Substitutions in a minibinder against a DUF3575 protein

Our target is a DUF3575 domain-containing protein from Bacteroidales, with this sequence: MKKVLFLFLLLAGMTNVYGQKFAVKSNLLYDATATINLGVEMGLSKKWTLDLSGNYNGWKFGDDMRWKHWMVQPEARYWLCEKFNGHFLGVHAHYADYNVGGIKFLSKNMENYRYQGNLYGAGLSYGYQWLLSNRWSMEAVIGIGWAHLDYDKYPCASCGTVQKSETKDYFGVTKAALSIIYFIK

We start from this 66-residue minibinder: DDDDFARALGIDPNNPQGREALRGAKAFVRALREIVKEQLKKAGDDDEVPIMLLMHFPAIVIFVSN

Predicted structure:
Amino acid sequence: MKKVLFLFLLLAGMTNVYGQKFAVKSNLLYDATATINLGVEMGLSKKWTLDLSGNYNGWKFGDDMRWKHWMVQPEARYWLCEKFNGHFLGVHAHYADYNVGGIKFLSKNMENYRYQGNLYGAGLSYGYQWLLSNRWSMEAVIGIGWAHLDYDKYPCASCGTVQKSETKDYFGVTKAALSIIYFIK
Amino acid sequence: DDDDFARALGIDPNNPQGREALRGAKAFVRALREIVKEQLKKAGDDDEVPIMLLMHFPAIVIFVSN
Repeated sequence: MKKVLFLFLLLAGMTNVYGQKFAVKSNLLYDATATINLGVEMGLSKKWTLDLSGNYNGWKFGDDMRWKHWMVQPEARYWLCEKFNGHFLGVHAHYADYNVGGIKFLSKNMENYRYQGNLYGAGLSYGYQWLLSNRWSMEAVIGIGWAHLDYDKYPCASCGTVQKSETKDYFGVTKAALSIIYFIK
Repeated sequence: DDDDFARALGIDPNNPQGREALRGAKAFVRALREIVKEQLKKAGDDDEVPIMLLMHFPAIVIFVSN
């Protein structure tokens, strides 16, 4: 906790010294599922920015479905022209904690089982930002990479007895966002 | 329809810069939908793919699953 606060204060102090832009974001893809989310992005130089996003979902629908998670994704971005405008490439990391199961529209395994655990990993991103006005922008970003998942597998959504504990490695899409952005500075 | 999509995103469809952003957003969502469709085909036996889809693409997964 104190280390995270300290890093935030250092980054905020750096923007004051360099006069860099600071933006807050909401990812519309998460908003569409009532997933609480917030992103912040800070300029580091003419072509570099640092982005930090997080989301949280605590929904439980009936006795048969759980959809509880939180995730954080820091990302360093290089902009091909200038920061906050046009194309960018990035490197991101992710960590999530989840408790999900009984979700019929995803797969048979997600319908029949509950997974409680964490994941972490890293990936590469590509995105684009559209300038809408002096204060508003919109971004789209997609990333691919790796995640390591560690979870307990339960035989039903409401079961308390672990059936199996597993680890898995995933390679594929690890970030997707369509965000509305407001520039504070 | 473009006007309905713009309202869902809170974008003024009469603004030229907004229309360009809307066109980009629509293309992006279409691409994500195809990616999610392919991942859902693979998810039958996999435990990790549905978890990752739910973490990163919940709105698209719901949309595609309808």

Every structure here is predicted, and every change in binding is computed rather than measured.

1. The first candidate carries M52G and F63A. M52, in the binder's helix 3, rests against the target's A147, L149 and Y170, while F63 in helix 4 has no lasting contact. The pair is predicted to bind better than the start and becomes the current lead. G52 only grazes the target's Y170 and V173, but binder Q39 now hydrogen-bonds to Y170 and the F171 backbone, and binder V36 reaches V173. Removing the methionine may let helix 2 settle closer, though we cannot separate the two substitutions.

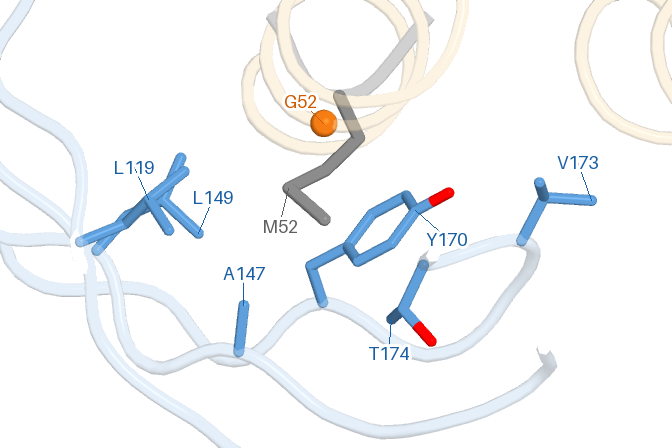
M52G, with the old side chain in gray, the new residue in orange, and target residues including L149, Y170 and V173 in blue. The close-ups each come from a single predicted structure, whose polar contacts are dashed; a bond that most other predictions lack is treated as absent in the text.

2. Now take D45T, in the loop before helix 3, where the aspartate's backbone hydrogen-bonds to target N109. This substitution is expected to reduce affinity, so we leave it behind. Threonine keeps that bond, yet helix 2 loses contacts with the target's I142, Y170 and V173. Perhaps the aspartate's charge or shape helps this loop position the neighboring helices.

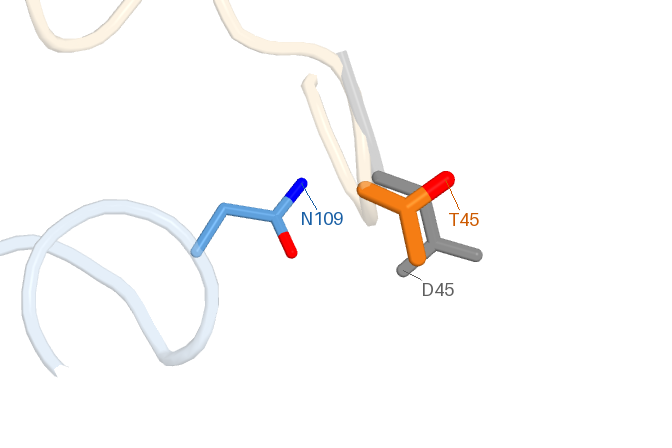
D45T beside target N109.

3. Q39I and L40H change two neighbors in helix 2. Q39 hydrogen-bonds to target Y170 and the backbone of F171 and V173, and L40 leans on target L106. The candidate underperforms the current lead in silico. H40 still meets L106 and adds a hydrogen bond to its backbone, but I39 merely brushes V173. An isoleucine side chain cannot make glutamine's hydrogen bonds, a plausible cost, although the histidine may contribute.

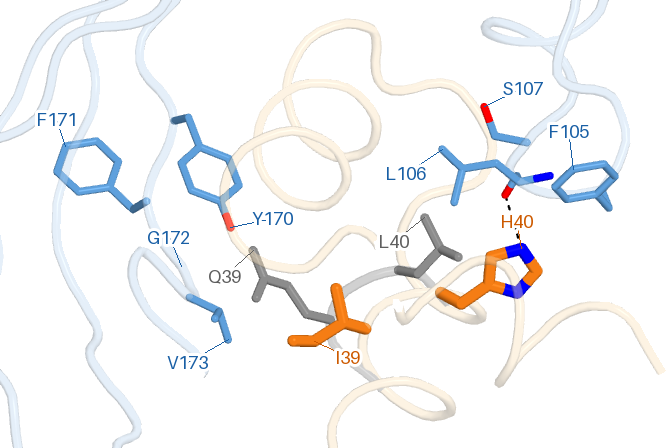
Q39I and L40H, with target residues including L106, Y170, F171 and V173.

4. Next come G18R in helix 2 and V49A in helix 3. G18 hardly reaches target L132, whereas V49 sits against target Y170. Together they are predicted to diminish binding, and neither is kept. Arginine gains no real hold on L132, and A49 leaves Y170 for a faint touch on target K168. The smaller side chain probably gives up useful cover of the tyrosine ring, with nothing from the arginine to compensate.

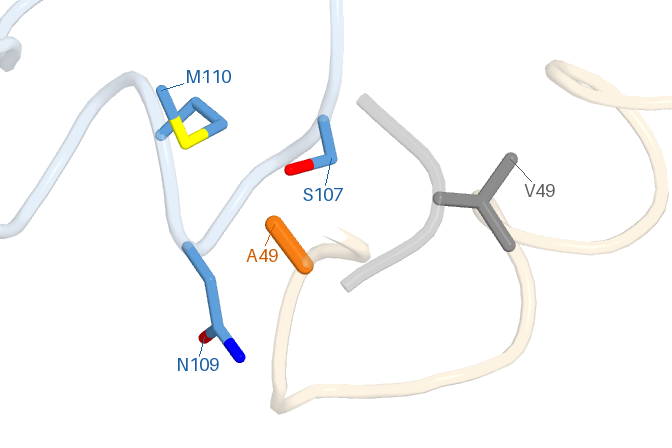
V49A, with the old binder overlaid on the new pose and target S107, N109 and M110 drawn.

5. I11L and F57L both fall in binder loops. I11 contacts target M138, and F57 lies against target L29 and A176. Predicted binding is about the same, so the current lead stays. L11 only skims target L132, while L57 sits on V173 and A176 of the target. Both positions remain bulky and hydrophobic, so they may simply trade comparable contacts, though opposing effects could also cancel.

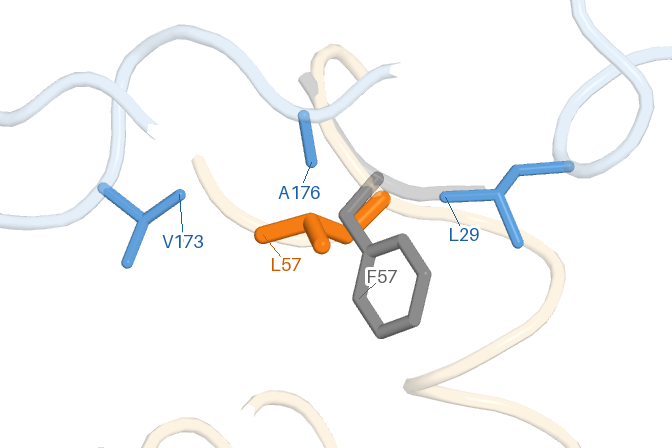
F57L among target L29, V173 and A176.

6. Consider F28I with V36F, both in helix 2. F28 spreads over the target strand residues A140, V141, A177 and L178, and V36 touches target V173. This candidate is predicted to bind far worse and is set aside. No reliable bound arrangement emerges, so we have no new contacts to read. Losing a broad aromatic ring at 28, crowding one in at 36, or both could be responsible.

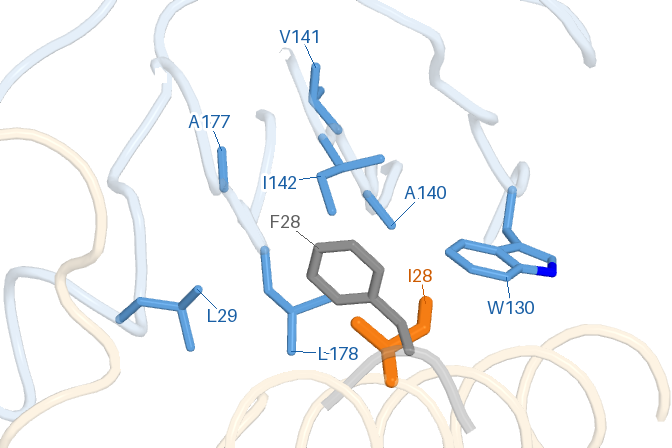
F28I, with target residues including A140, V141, A177 and L178.

7. Here we have A6L in helix 1 and L22I in helix 2. A6 has no consistent target partner, and L22 only grazes target M138. The pair is expected to enhance affinity, and both join the current lead. Neither new side chain holds onto the target. Instead, binder F5 gains target I180, L9 gains W136, and I11 moves from M138 to L132. The effect looks indirect, perhaps through a shift in how helix 1 sits.

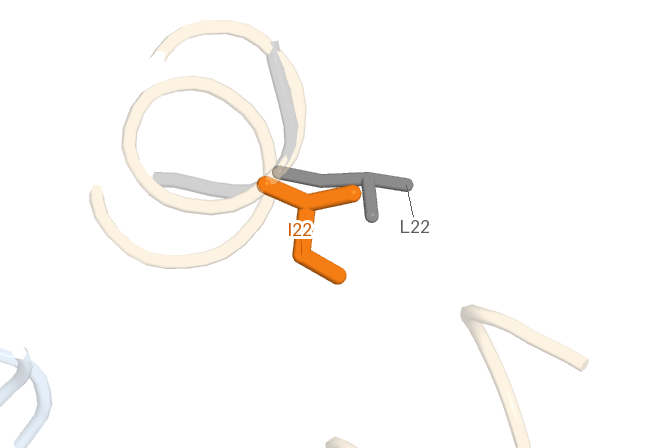
L22I, with no target residue near enough to draw.

8. F57Y adds a hydroxyl to the ring between helices 3 and 4, which touches target L29 and A176. The substitution is expected to hurt, and we keep the current lead. Tyrosine lies against target W67 instead, and contacts elsewhere drop away, including binder F5 with target I180. The larger, more polar side chain may fit poorly in the original nonpolar spot and disturb the interface as it relocates.

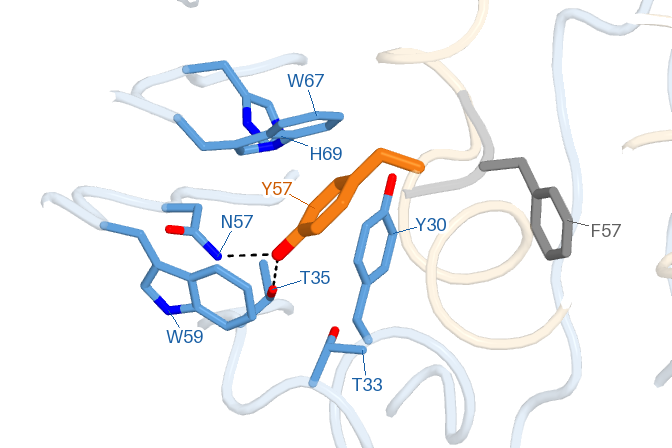
F57Y, with target residues including Y30, T33, W67 and H69.

9. With D45Q we return to the loop residue whose backbone bonds to target N109. The candidate is predicted to bind worse and is dropped. The bond survives, and helix 3 even gains contacts, but helix 2 loses its links to target I142 and the F171 backbone. Since threonine and glutamine both fall short, aspartate probably supplies something beyond that bond, such as charge or loop geometry. The contacts do not tell us which.

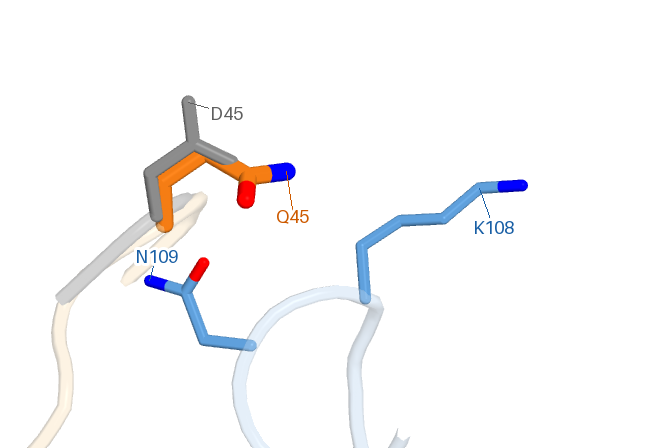
D45Q beside target K108 and N109.

10. A21L and L40E lie toward opposite ends of helix 2, where A21 meets target W130 and L40 meets target L106. In silico, this candidate underperforms by a wide margin and goes no further. It cannot be placed on the target with confidence. Leucine might be too large against the tryptophan, or glutamate might put a charge against a hydrophobic surface, but neither idea is tested alone.

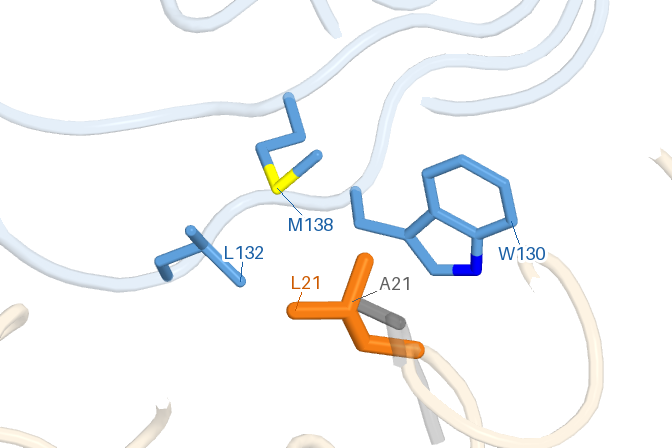
A21L, with target W130, L132 and M138.

11. In helix 3, we try P50V and H56Q. P50 touches target M110, while H56 contacts target M71 and T174 and hydrogen-bonds to the T174 backbone. Expected affinity is essentially unchanged, and the current lead stands. V50 keeps M110 and adds target L106. Q56 preserves the histidine's contacts, and its backbone bonds to target Y30. Glutamine seems a reasonable polar stand-in, with the gains perhaps offset by contacts lost along helix 2.

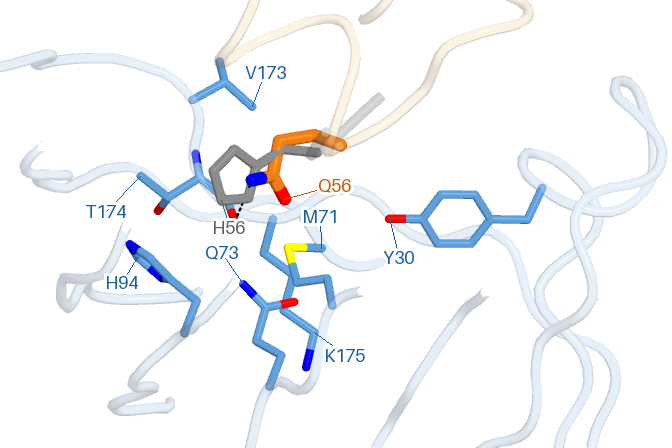
H56Q, with target residues including Y30, M71 and T174.

12. The same helix now takes D47L and H56F. D47 hydrogen-bonds to the target's N109 and Y115 and forms a salt bridge with K153, though it also sits near the like-charged E166. H56 contacts target M71 and T174. The combination is predicted to diminish binding and is not retained. F56 touches more of the target, including H94, L119 and Y170, but loses the T174 backbone bond. L47 stays against N109 and Y115 without hydrogen bonds or a salt bridge. Added hydrophobic contact apparently fails to repay the lost polar interactions.

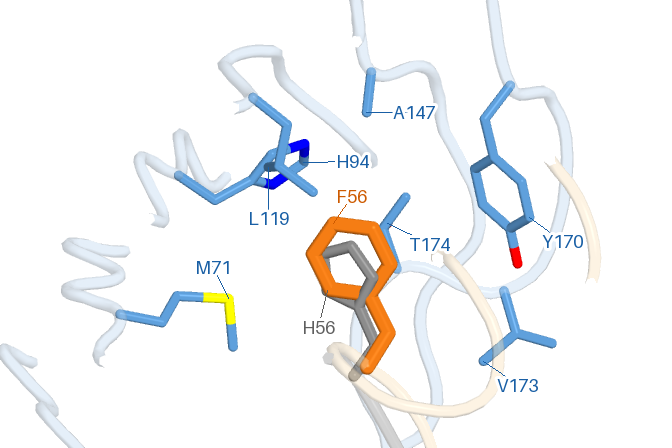
H56F, with target residues including M71, H94, L119, Y170 and T174.

13. S65I sits near the end of helix 4, where serine rests on target F105. It is expected to reduce affinity, so serine stays. Isoleucine touches the same phenylalanine and finds no further partner, while contacts elsewhere rearrange. A branched side chain may nudge the binder out of position, but the local contacts offer no clear explanation.

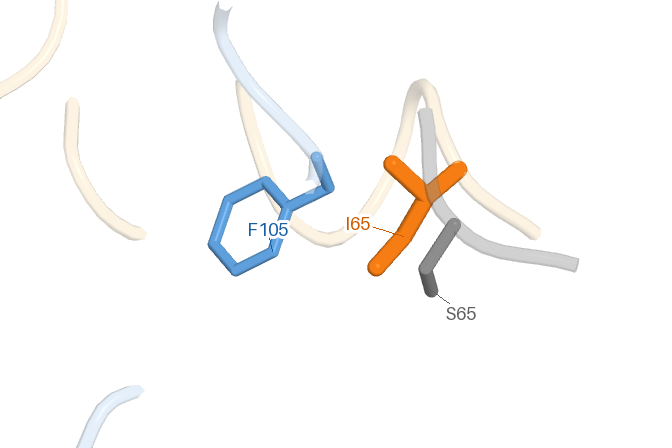
S65I next to target F105.

14. F57A removes the loop's aromatic ring, which lies against target L29 and A176. This substitution is predicted to boost binding greatly, and the candidate becomes the current lead. A57 itself scarcely touches target V173 and A176. Around it, however, binder H56 gains target V173, I60 gains L29 and I62 gains W67, although some other contacts disappear. A small residue probably lets the flanking helices seat better. That would also fit leucine, still bulky, bringing no gain in its pair, and tyrosine faring worse.

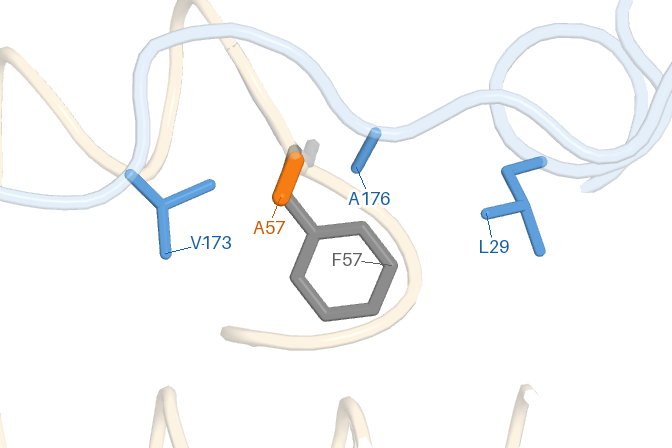
F57A among target L29, V173 and A176.

15. E20D shortens an acidic side chain in helix 2 that only just reaches target W130. The candidate is predicted to bind about as well as the current lead, which we keep. Aspartate makes the same glancing contact, and nothing else changes. Keeping the charge at such a peripheral position probably leaves little to disturb.

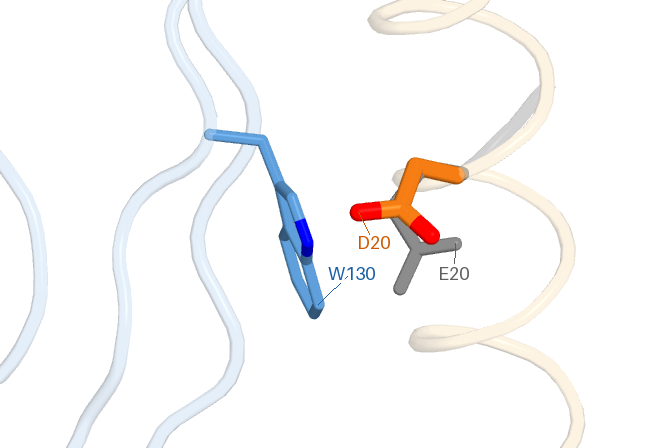
E20D beside target W130.

16. Now we pair F5V in helix 1 with L53M in helix 3. F5 lies on target M138 and I180, while L53 lightly brushes target Y170 and V173. These substitutions are expected to hurt badly, and neither is carried forward. M53 makes firmer contact with V173, but V5 has no stable partner, and binder L9 loses target W136. Valine may be too short to hold helix 1 against this patch, though the methionine could share the blame.

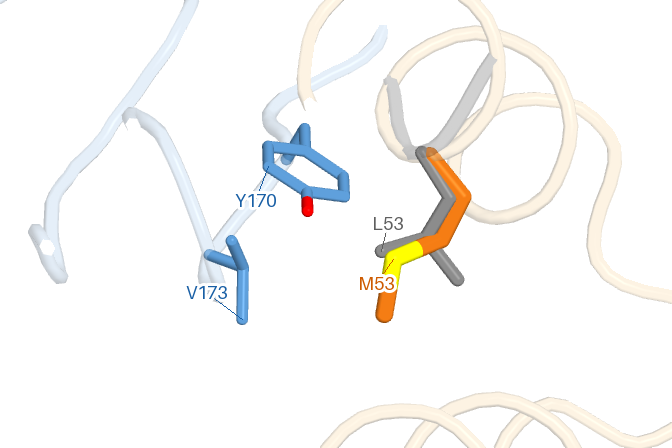
L53M, with target Y170 and V173.

17. M55Q changes a helix 3 residue that nestles against the target's H69, Y98 and L119 and bonds through its backbone to Y30. The candidate underperforms the current lead in silico. Glutamine keeps the Y30 bond and adds hydrogen bonds to target H69 and the W70 backbone, but loses Y98. Stripping water from an amide in this largely nonpolar pocket probably costs more than the new bonds return.

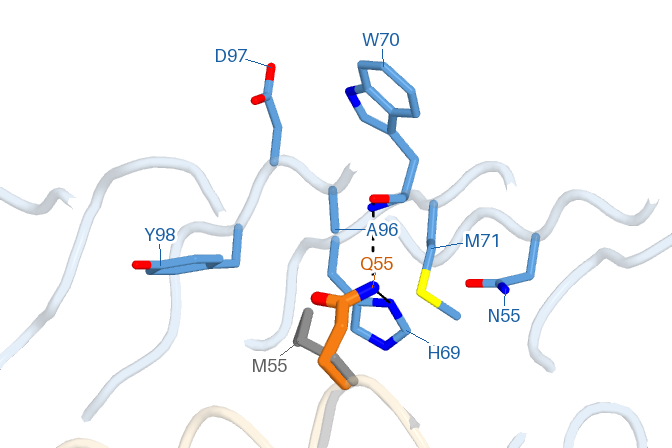
M55Q, with target residues including H69, W70, M71, A96 and Y98.

The best design overall is candidate 14, which carries A6L, L22I, M52G, F57A and F63A and is predicted to bind far better than the start. Its sequence is: DDDDFLRALGIDPNNPQGREAIRGAKAFVRALREIVKEQLKKAGDDDEVPIGLLMHAPAIVIAVSN

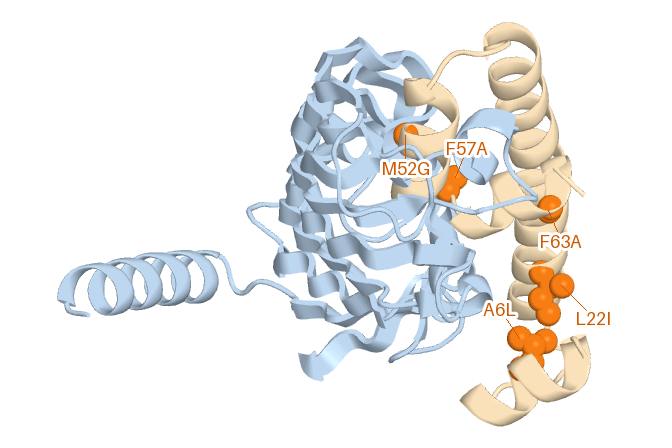
The whole final complex, with the target in pale blue, the binder in pale orange and side chains that differ from the start as orange spheres.

So what does this target want from a binder? The predictions favor broad hydrophobic contact along its strands, with binder F5 on target M138 and I180, F28 over A140, V141, A177 and L178, and M55 against H69, Y98 and L119. The case for methionine rests on a single substitution, while the two phenylalanines are tested only in pairs. Binder I51, L54, P58 and I62 extend this nonpolar surface, although no candidate varies them.

Alongside that surface, the predictions favor specific polar residues. Aspartate is preferred at binder position 45. Paired substitutions also suggest keeping Q39 for its hydrogen bonds around target Y170, D47 for its links to target N109, Y115 and K153, and histidine or glutamine at 56.

They also favor leaving room, most clearly with alanine at binder position 57, and possibly with glycine at 52. They argue against a bulky residue at 57, isoleucine at 65 and a polar amide at 55, and less certainly against extra bulk at 21 or 36 or a negative charge at 40. A side chain that touches more of this target does not necessarily improve predicted binding, so judge each substitution by what happens across the whole interface.